User: The target is an ABM domain-containing protein from Lipomyces, and the binder is a nanobody. How does the starting design sit?

Target: MTSTPLFMPPYYAVIFTSLLPEHSEEYGETSNEIYELAQGRPGFLGVDSVRDAGGQGATISYWRTEDDVTNFRKLATHRHAQHRGRVTFYERYEVRVAKVEKEYAWKRKEDGVGEYDKK

Starting design: QVQLVESGGGVVQPGRSLRLSCAASGSTDNILKMGWYRQAPGKQRELVASIGIFLGTTNYADSVKGRFTISRDNSKNTMYLQMNSLKPEDTAVYYCYARVILEIIDFELEVENYWGQGTQVTVSS

Predicted structure:
Amino acid sequence: MTSTPLFMPPYYAVIFTSLLPEHSEEYGETSNEIYELAQGRPGFLGVDSVRDAGGQGATISYWRTEDDVTNFRKLATHRHAQHRGRVTFYERYEVRVAKVEKEYAWKRKEDGVGEYDKK
Amino acid sequence: QVQLVESGGGVVQPGRSLRLSCAASGSTDNILKMGWYRQAPGKQRELVASIGIFLGTTNYADSVKGRFTISRDNSKNTMYLQMNSLKPEDTAVYYCYARVILEIIDFELEVENYWGQGTQVTVSS
């Protein structure tokens, strides 16, 4: 997958970039669970995620409103101090929140001619 | 912190039914999933059924599929396991569990499992 379908701006993108030096079975299990969790939430539009062989990755989730992002995070108890090490599978990560004002998509069709999808 | 209290266990004849209940209390707003494990004498604890809190997605062990039904009262933090057509091999201590969301960082979860004390189910002639 190279891109998420268009969602009609404005909406919000939460951009998570990271370095995961070694993945664990615990990482894989929680990845499935968060995808299921997000699909039930108000305002969730989609997610794109990639990771290269060296562990560098990016996950971008898409939400209708900024409040939808906030409400999703409120599902957690936020017990950071006790569990900081277990949340940190990563060597490092960064989170950025962006408002998407405009979008378009292009796709190469089977006959080699591209087609724009504009919303 | 979440506390779980099971009820509804007992001794029944094969072919009969029991309904287990699990009441959750404490910090229950952050529960992702609830379910039942069981442990028969001399065996490892095994998943019986689970239910996701937000989508209601259910999962069942093959050995109970079609006979057991997991459900939840949406207005309460109480989960039920309806056990029909009980067999001697269903004899076990049944444990309720809750999987709690500790943190969300974008699309990464930290979770913790909480367990009840267990309730005995015995199916015998």

Reply: The binder's CDR3 loop sets Phe107 in a largely hydrophobic pocket and pairs its backbone with target Thr77 and His78. Binder Lys33 and Arg99 form salt bridges to an acidic helix. Numbering is sequential along each chain. Structures and outcomes are computed, not measured, with each mutation's effect inferred from how a model rates the interface.

User: What do K33R and E110W do?

Reply: Binder Lys33 pairs with target Glu33, and binder Glu110 rests against target Arg86. This step comes out behind in the prediction. No reliable pose emerges, so contacts cannot explain why.

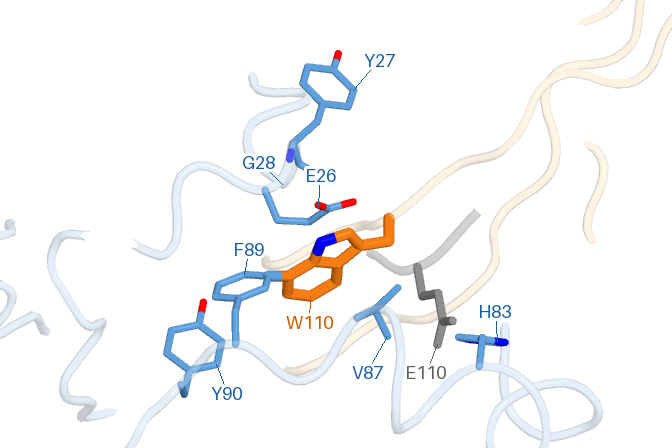
E110W near target Val87 and Phe89, with the old side chain gray, the new one orange and target residues blue. Throughout, dashed lines are the polar contacts of just the one model drawn; the text counts only contacts that most of the models share.

User: And R99T with F107I?

Reply: Binder Arg99 pairs with target Glu29 and Glu33, while Phe107 nestles among target Ile34, Tyr35, Ala38, Phe44, Val47, Thr59 and Ser61. The pair is predicted to destabilize the complex greatly, leaving its geometry uncertain. Lost charge, an underfilled pocket or both could be responsible.

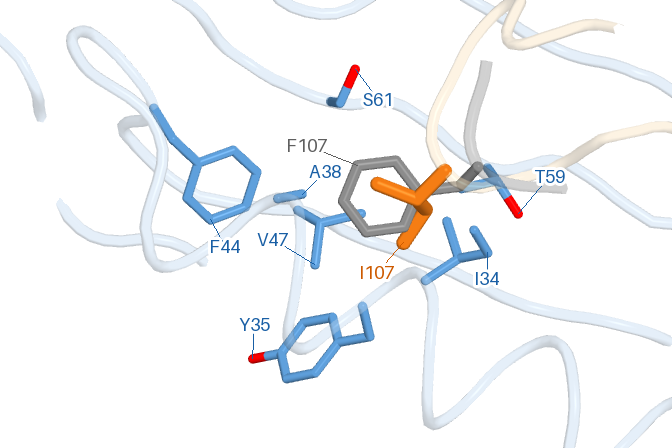
F107I with target Ile34, Tyr35 and Phe44.

User: What about D29R and K33G?

Reply: Binder Asp29 grazes target Leu75, and Lys33 has its salt bridge. The variant is far inferior by the score and cannot be placed reliably. Glycine cannot make that bridge, though the new arginine may also contribute.

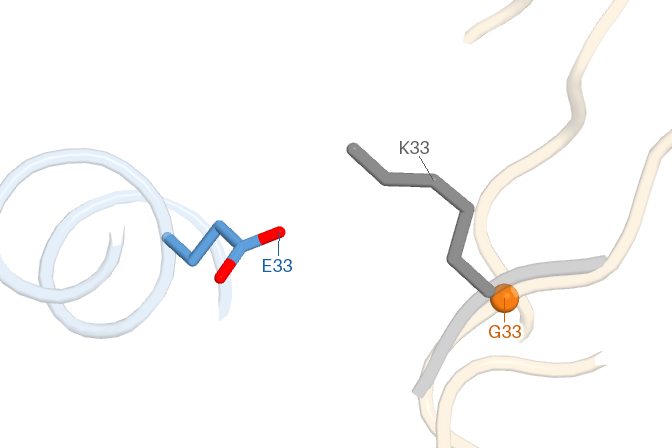
K33G overlaid on the earlier pose, beside target Glu33.

User: How do F54L and E110L fare?

Reply: Binder Phe54 lies against target Leu37 and Leu75, and Glu110 against target Arg86. These mutations are expected to hurt badly. Without a dependable structure, the cause stays open.

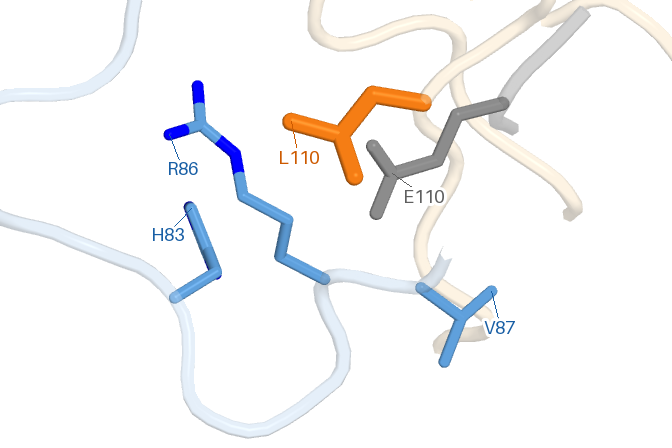
E110L near target His83, Arg86 and Val87.

User: What happens with N30S, F54P and E110W?

Reply: Binder Asn30 hydrogen-bonds to the backbone of target Leu75 and touches Thr77; Phe54 and Glu110 sit as just described. This step is predicted to stabilize the complex and becomes the best design so far. Ser30 keeps the hydrogen bond, Pro54 meets target Glu36 and Leu37, and Trp110 meets target Phe89. A stiffer CDR2 or aromatic packing may help, but no mutation can be credited alone.

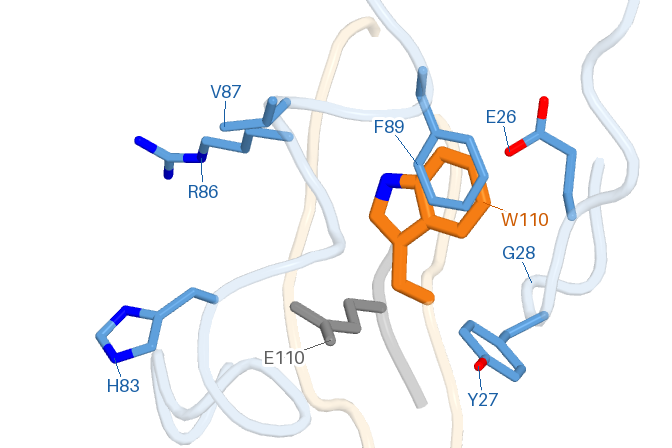
E110W with target Arg86, Val87 and Phe89.

User: From there, what about L32I, V100L and I105T?

Reply: Binder Leu32 contacts target Glu33 and Leu37, Val100 brushes target Thr77, and Ile105 leans on target Phe16 and Arg86. The trio comes out far behind in the prediction, with no settled pose. One possibility is that threonine is too small and polar beside Phe16.

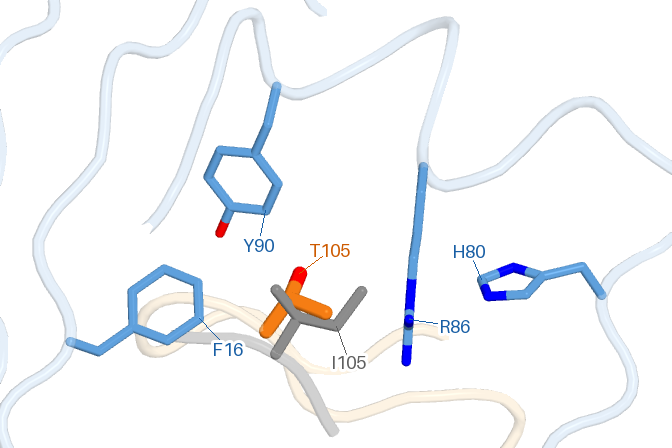
I105T overlaid on the earlier pose, near target Phe16 and Arg86.

User: And L32F, I105M and E108L?

Reply: Besides those Leu32 and Ile105 contacts, this affects binder Glu108, which skims target Thr30, Ile34 and Tyr90. The combination is expected to hurt severely. Its placement is uncertain, though a ring at binder position 32 might crowd the target helix.

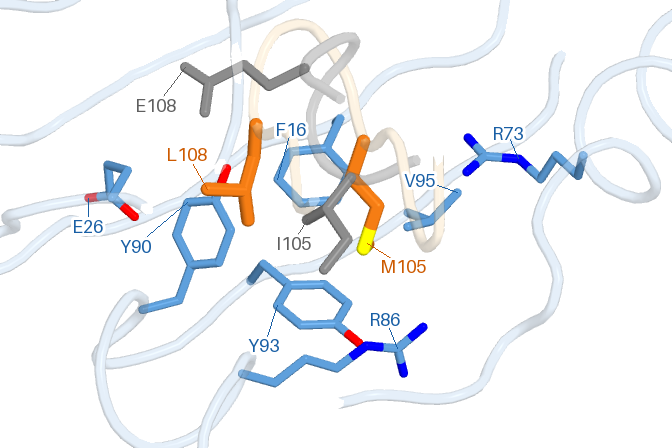
E108L and I105M overlaid on the earlier pose, near target Phe16 and Tyr90.

User: What comes of K33L, I104Q and W110L?

Reply: Binder Lys33, Ile104 and Trp110 engage target Glu33, Phe72 and Phe89, respectively. By the score, this step is much inferior, and it yields no trustworthy pose. Removing a charge while reducing hydrophobic surface is a plausible cost.

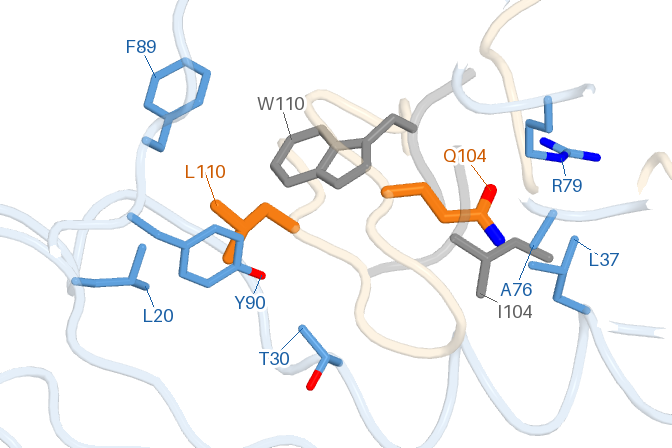
I104Q and W110L with target Leu37, Ala76 and Phe89.

User: How about S30G and L32I?

Reply: Binder Ser30 bonds to the backbone of target Leu75, and Leu32 rests on the acidic helix. The pair is predicted to destabilize the complex strongly, with the new contacts unresolved. Glycine lacks the bonding hydroxyl, and isoleucine branches closer to the backbone; either could unsettle CDR1.

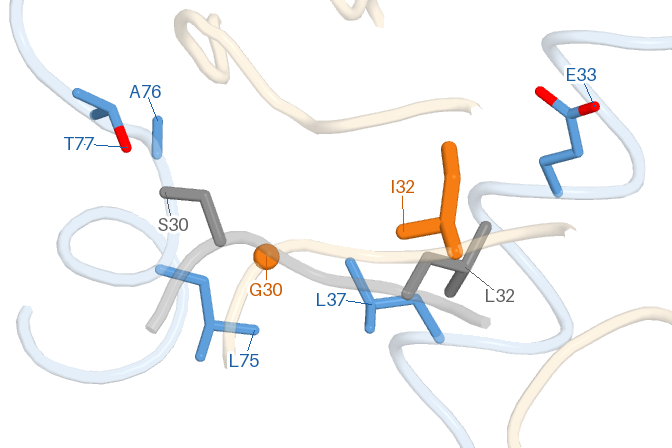
L32I and S30G near target Glu33, Leu37 and Leu75.

User: What do G52S and D106G do?

Reply: Binder Gly52 has no consistent partner. Binder Asp106 touches target Phe16, forms a salt bridge with Arg51, and hydrogen-bonds to Thr59 and Tyr90. The variant comes out ahead in the prediction, and both mutations carry forward.

Ser52 now hydrogen-bonds to target Glu36, while Gly106 only grazes target Val14, Phe16 and Val95. Binder Ile104, Ile105 and Glu108 gain contacts with target Arg73, Tyr93 and Phe16, respectively. The benefit may come from serine's bond, or from glycine removing a charge beside hydrophobic residues and letting the loop settle.

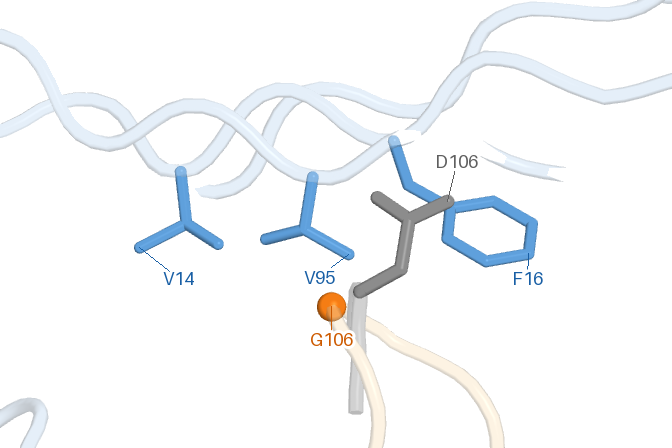
D106G near target Val14, Phe16 and Val95, with the old binder overlaid on the new pose.

User: And S30L, L102A and L109N?

Reply: Binder Ser30 bonds to target Leu75, Leu102 pairs backbones with target His78, and Leu109 covers target Glu33 and Ile34. This step falls far behind in the prediction and has no clear pose. Losing the hydroxyl or the nonpolar cover on Ile34 may matter; alanine could in principle keep the backbone bond.

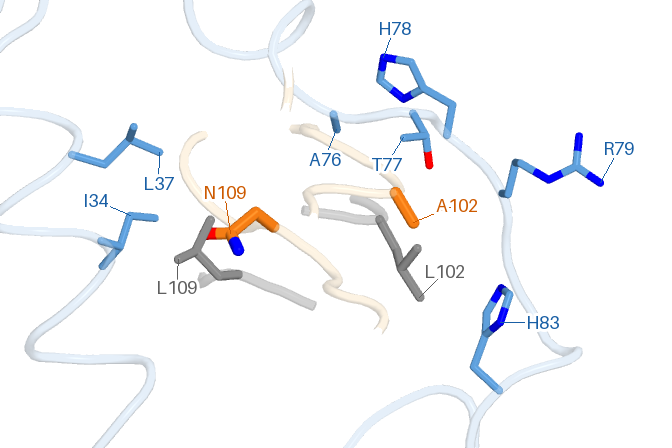
L109N and L102A overlaid on the earlier pose, near target Ile34 and His78.

User: What about S30N with W110D?

Reply: Binder Ser30 has its hydrogen bond, and Trp110 now lies against target Thr88. The result is about level by the score, so the best design so far stands. Asn30 keeps the bond and touches target Thr77, Asp110 bonds to the backbone of target Arg86 and Val87, and binder Thr57 gains a bond to target Glu36. These polar contacts may offset the lost ring.

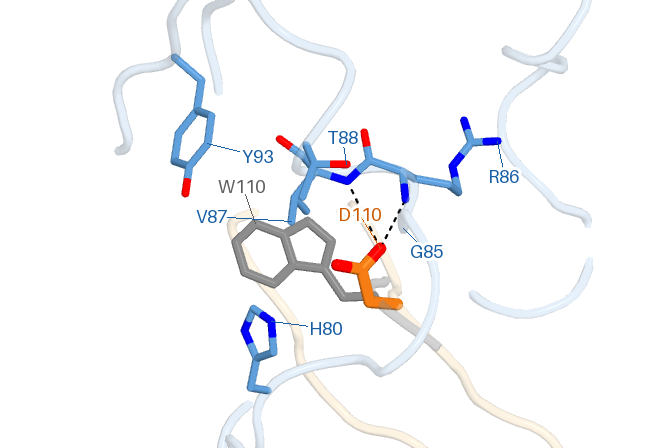
W110D with target Arg86, Val87 and Thr88.

User: How do S30P and I104H fare?

Reply: Binder Ser30 bonds to target Leu75, while Ile104 contacts target Phe72 and Arg73. The mutations are expected to hurt. The pose shifts: Pro30 merely brushes target Leu37, His104 meets target Ile34 and Phe72, and binder Lys33 loses its salt bridge. Missing hydrogen bonds to target Leu75 and Arg73 may let the binder slide.

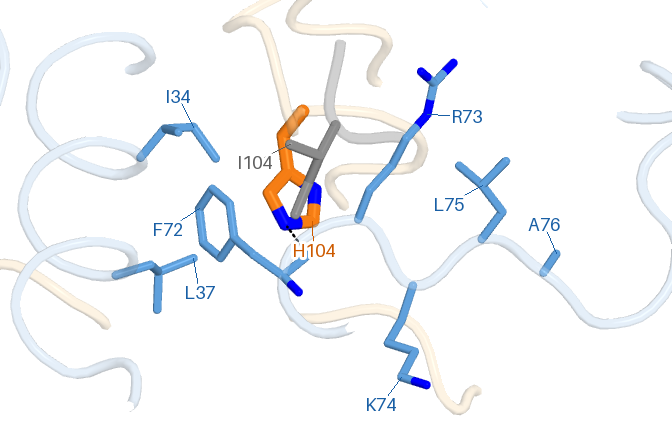
I104H near target Ile34, Phe72 and Arg73.

User: And S52D with F107E?

Reply: Binder Ser52 bonds to target Glu36, and Phe107 fills the pocket. This pair is predicted to destabilize the complex greatly. No dependable pose results, but placing an acid beside an acidic helix and burying a charge are both likely to be costly.

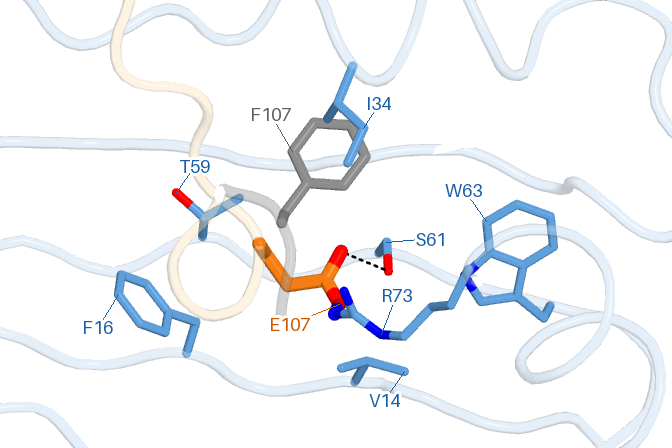
F107E with target Phe16, Ile34, Thr59 and Ser61.

User: What do K33R and E108A do?

Reply: Binder Lys33 pairs with target Glu33 alone, while Glu108 touches target Phe16 and hydrogen-bonds to Tyr90. The variant is superior by the score and becomes the best design so far. Arg33 reaches target Glu26, Glu29 and Glu33, although binder Arg99 lets go of Glu33. Ala108 still touches both rings.

Broader charge pairing or a nonpolar residue beside those rings may help. K33R came out behind alongside E110W in the starting design, so the surrounding sequence seems to matter.

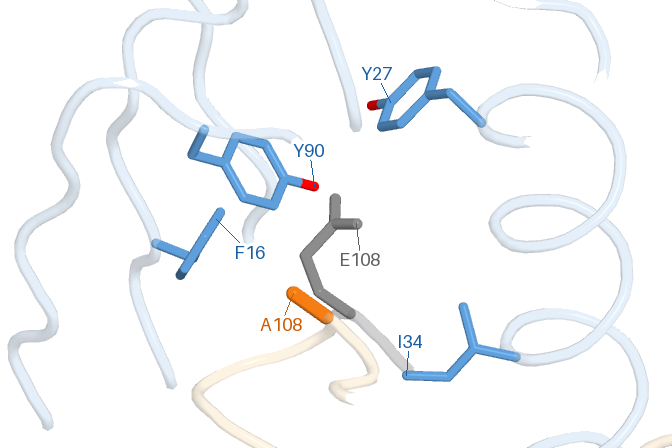
E108A with target Phe16 and Tyr90.

User: Which design is best overall?

Reply: The one carrying N30S, K33R, G52S, F54P, D106G, E108A and E110W. It comes out far ahead of the start in the prediction, with moderate confidence in its interface.

Final design: QVQLVESGGGVVQPGRSLRLSCAASGSTDSILRMGWYRQAPGKQRELVASISIPLGTTNYADSVKGRFTISRDNSKNTMYLQMNSLKPEDTAVYYCYARVILEIIGFALWVENYWGQGTQVTVSS

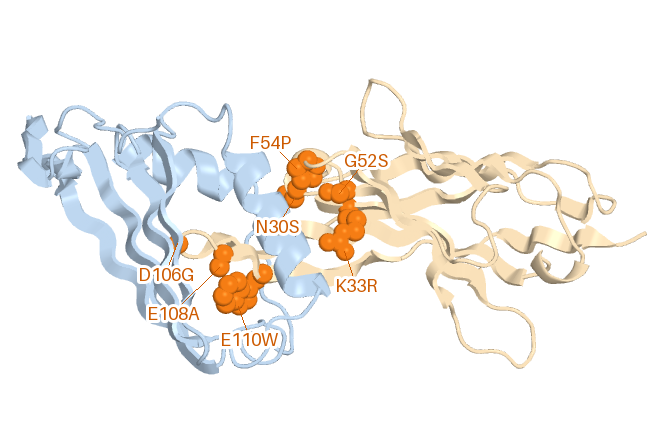
The whole final complex, with the target pale blue, the binder pale orange and side chains that differ from the start as orange spheres.

User: What does this target want from a binder?

Reply: Mutations came in groups, so individual preferences are inferences. The predictions favor an aromatic Phe107 in the pocket, flanked by hydrophobic binder residues at 104, 105 and 109, with the backbone at 101 and 102 paired to target Thr77 and His78. Facing the acidic helix, they favor positive charges at binder 33 and 99, leucine at 32, serine at 52 and proline at 54. Binder position 30 suits serine or asparagine, 106 and 108 suit small uncharged residues, and 110 accepts tryptophan or aspartate.

The predictions disfavor combinations that shrink or charge Phe107, remove those positive charges, lose the hydrogen bond at 30, replace Leu32, or make the hydrophobic CDR3 contacts polar.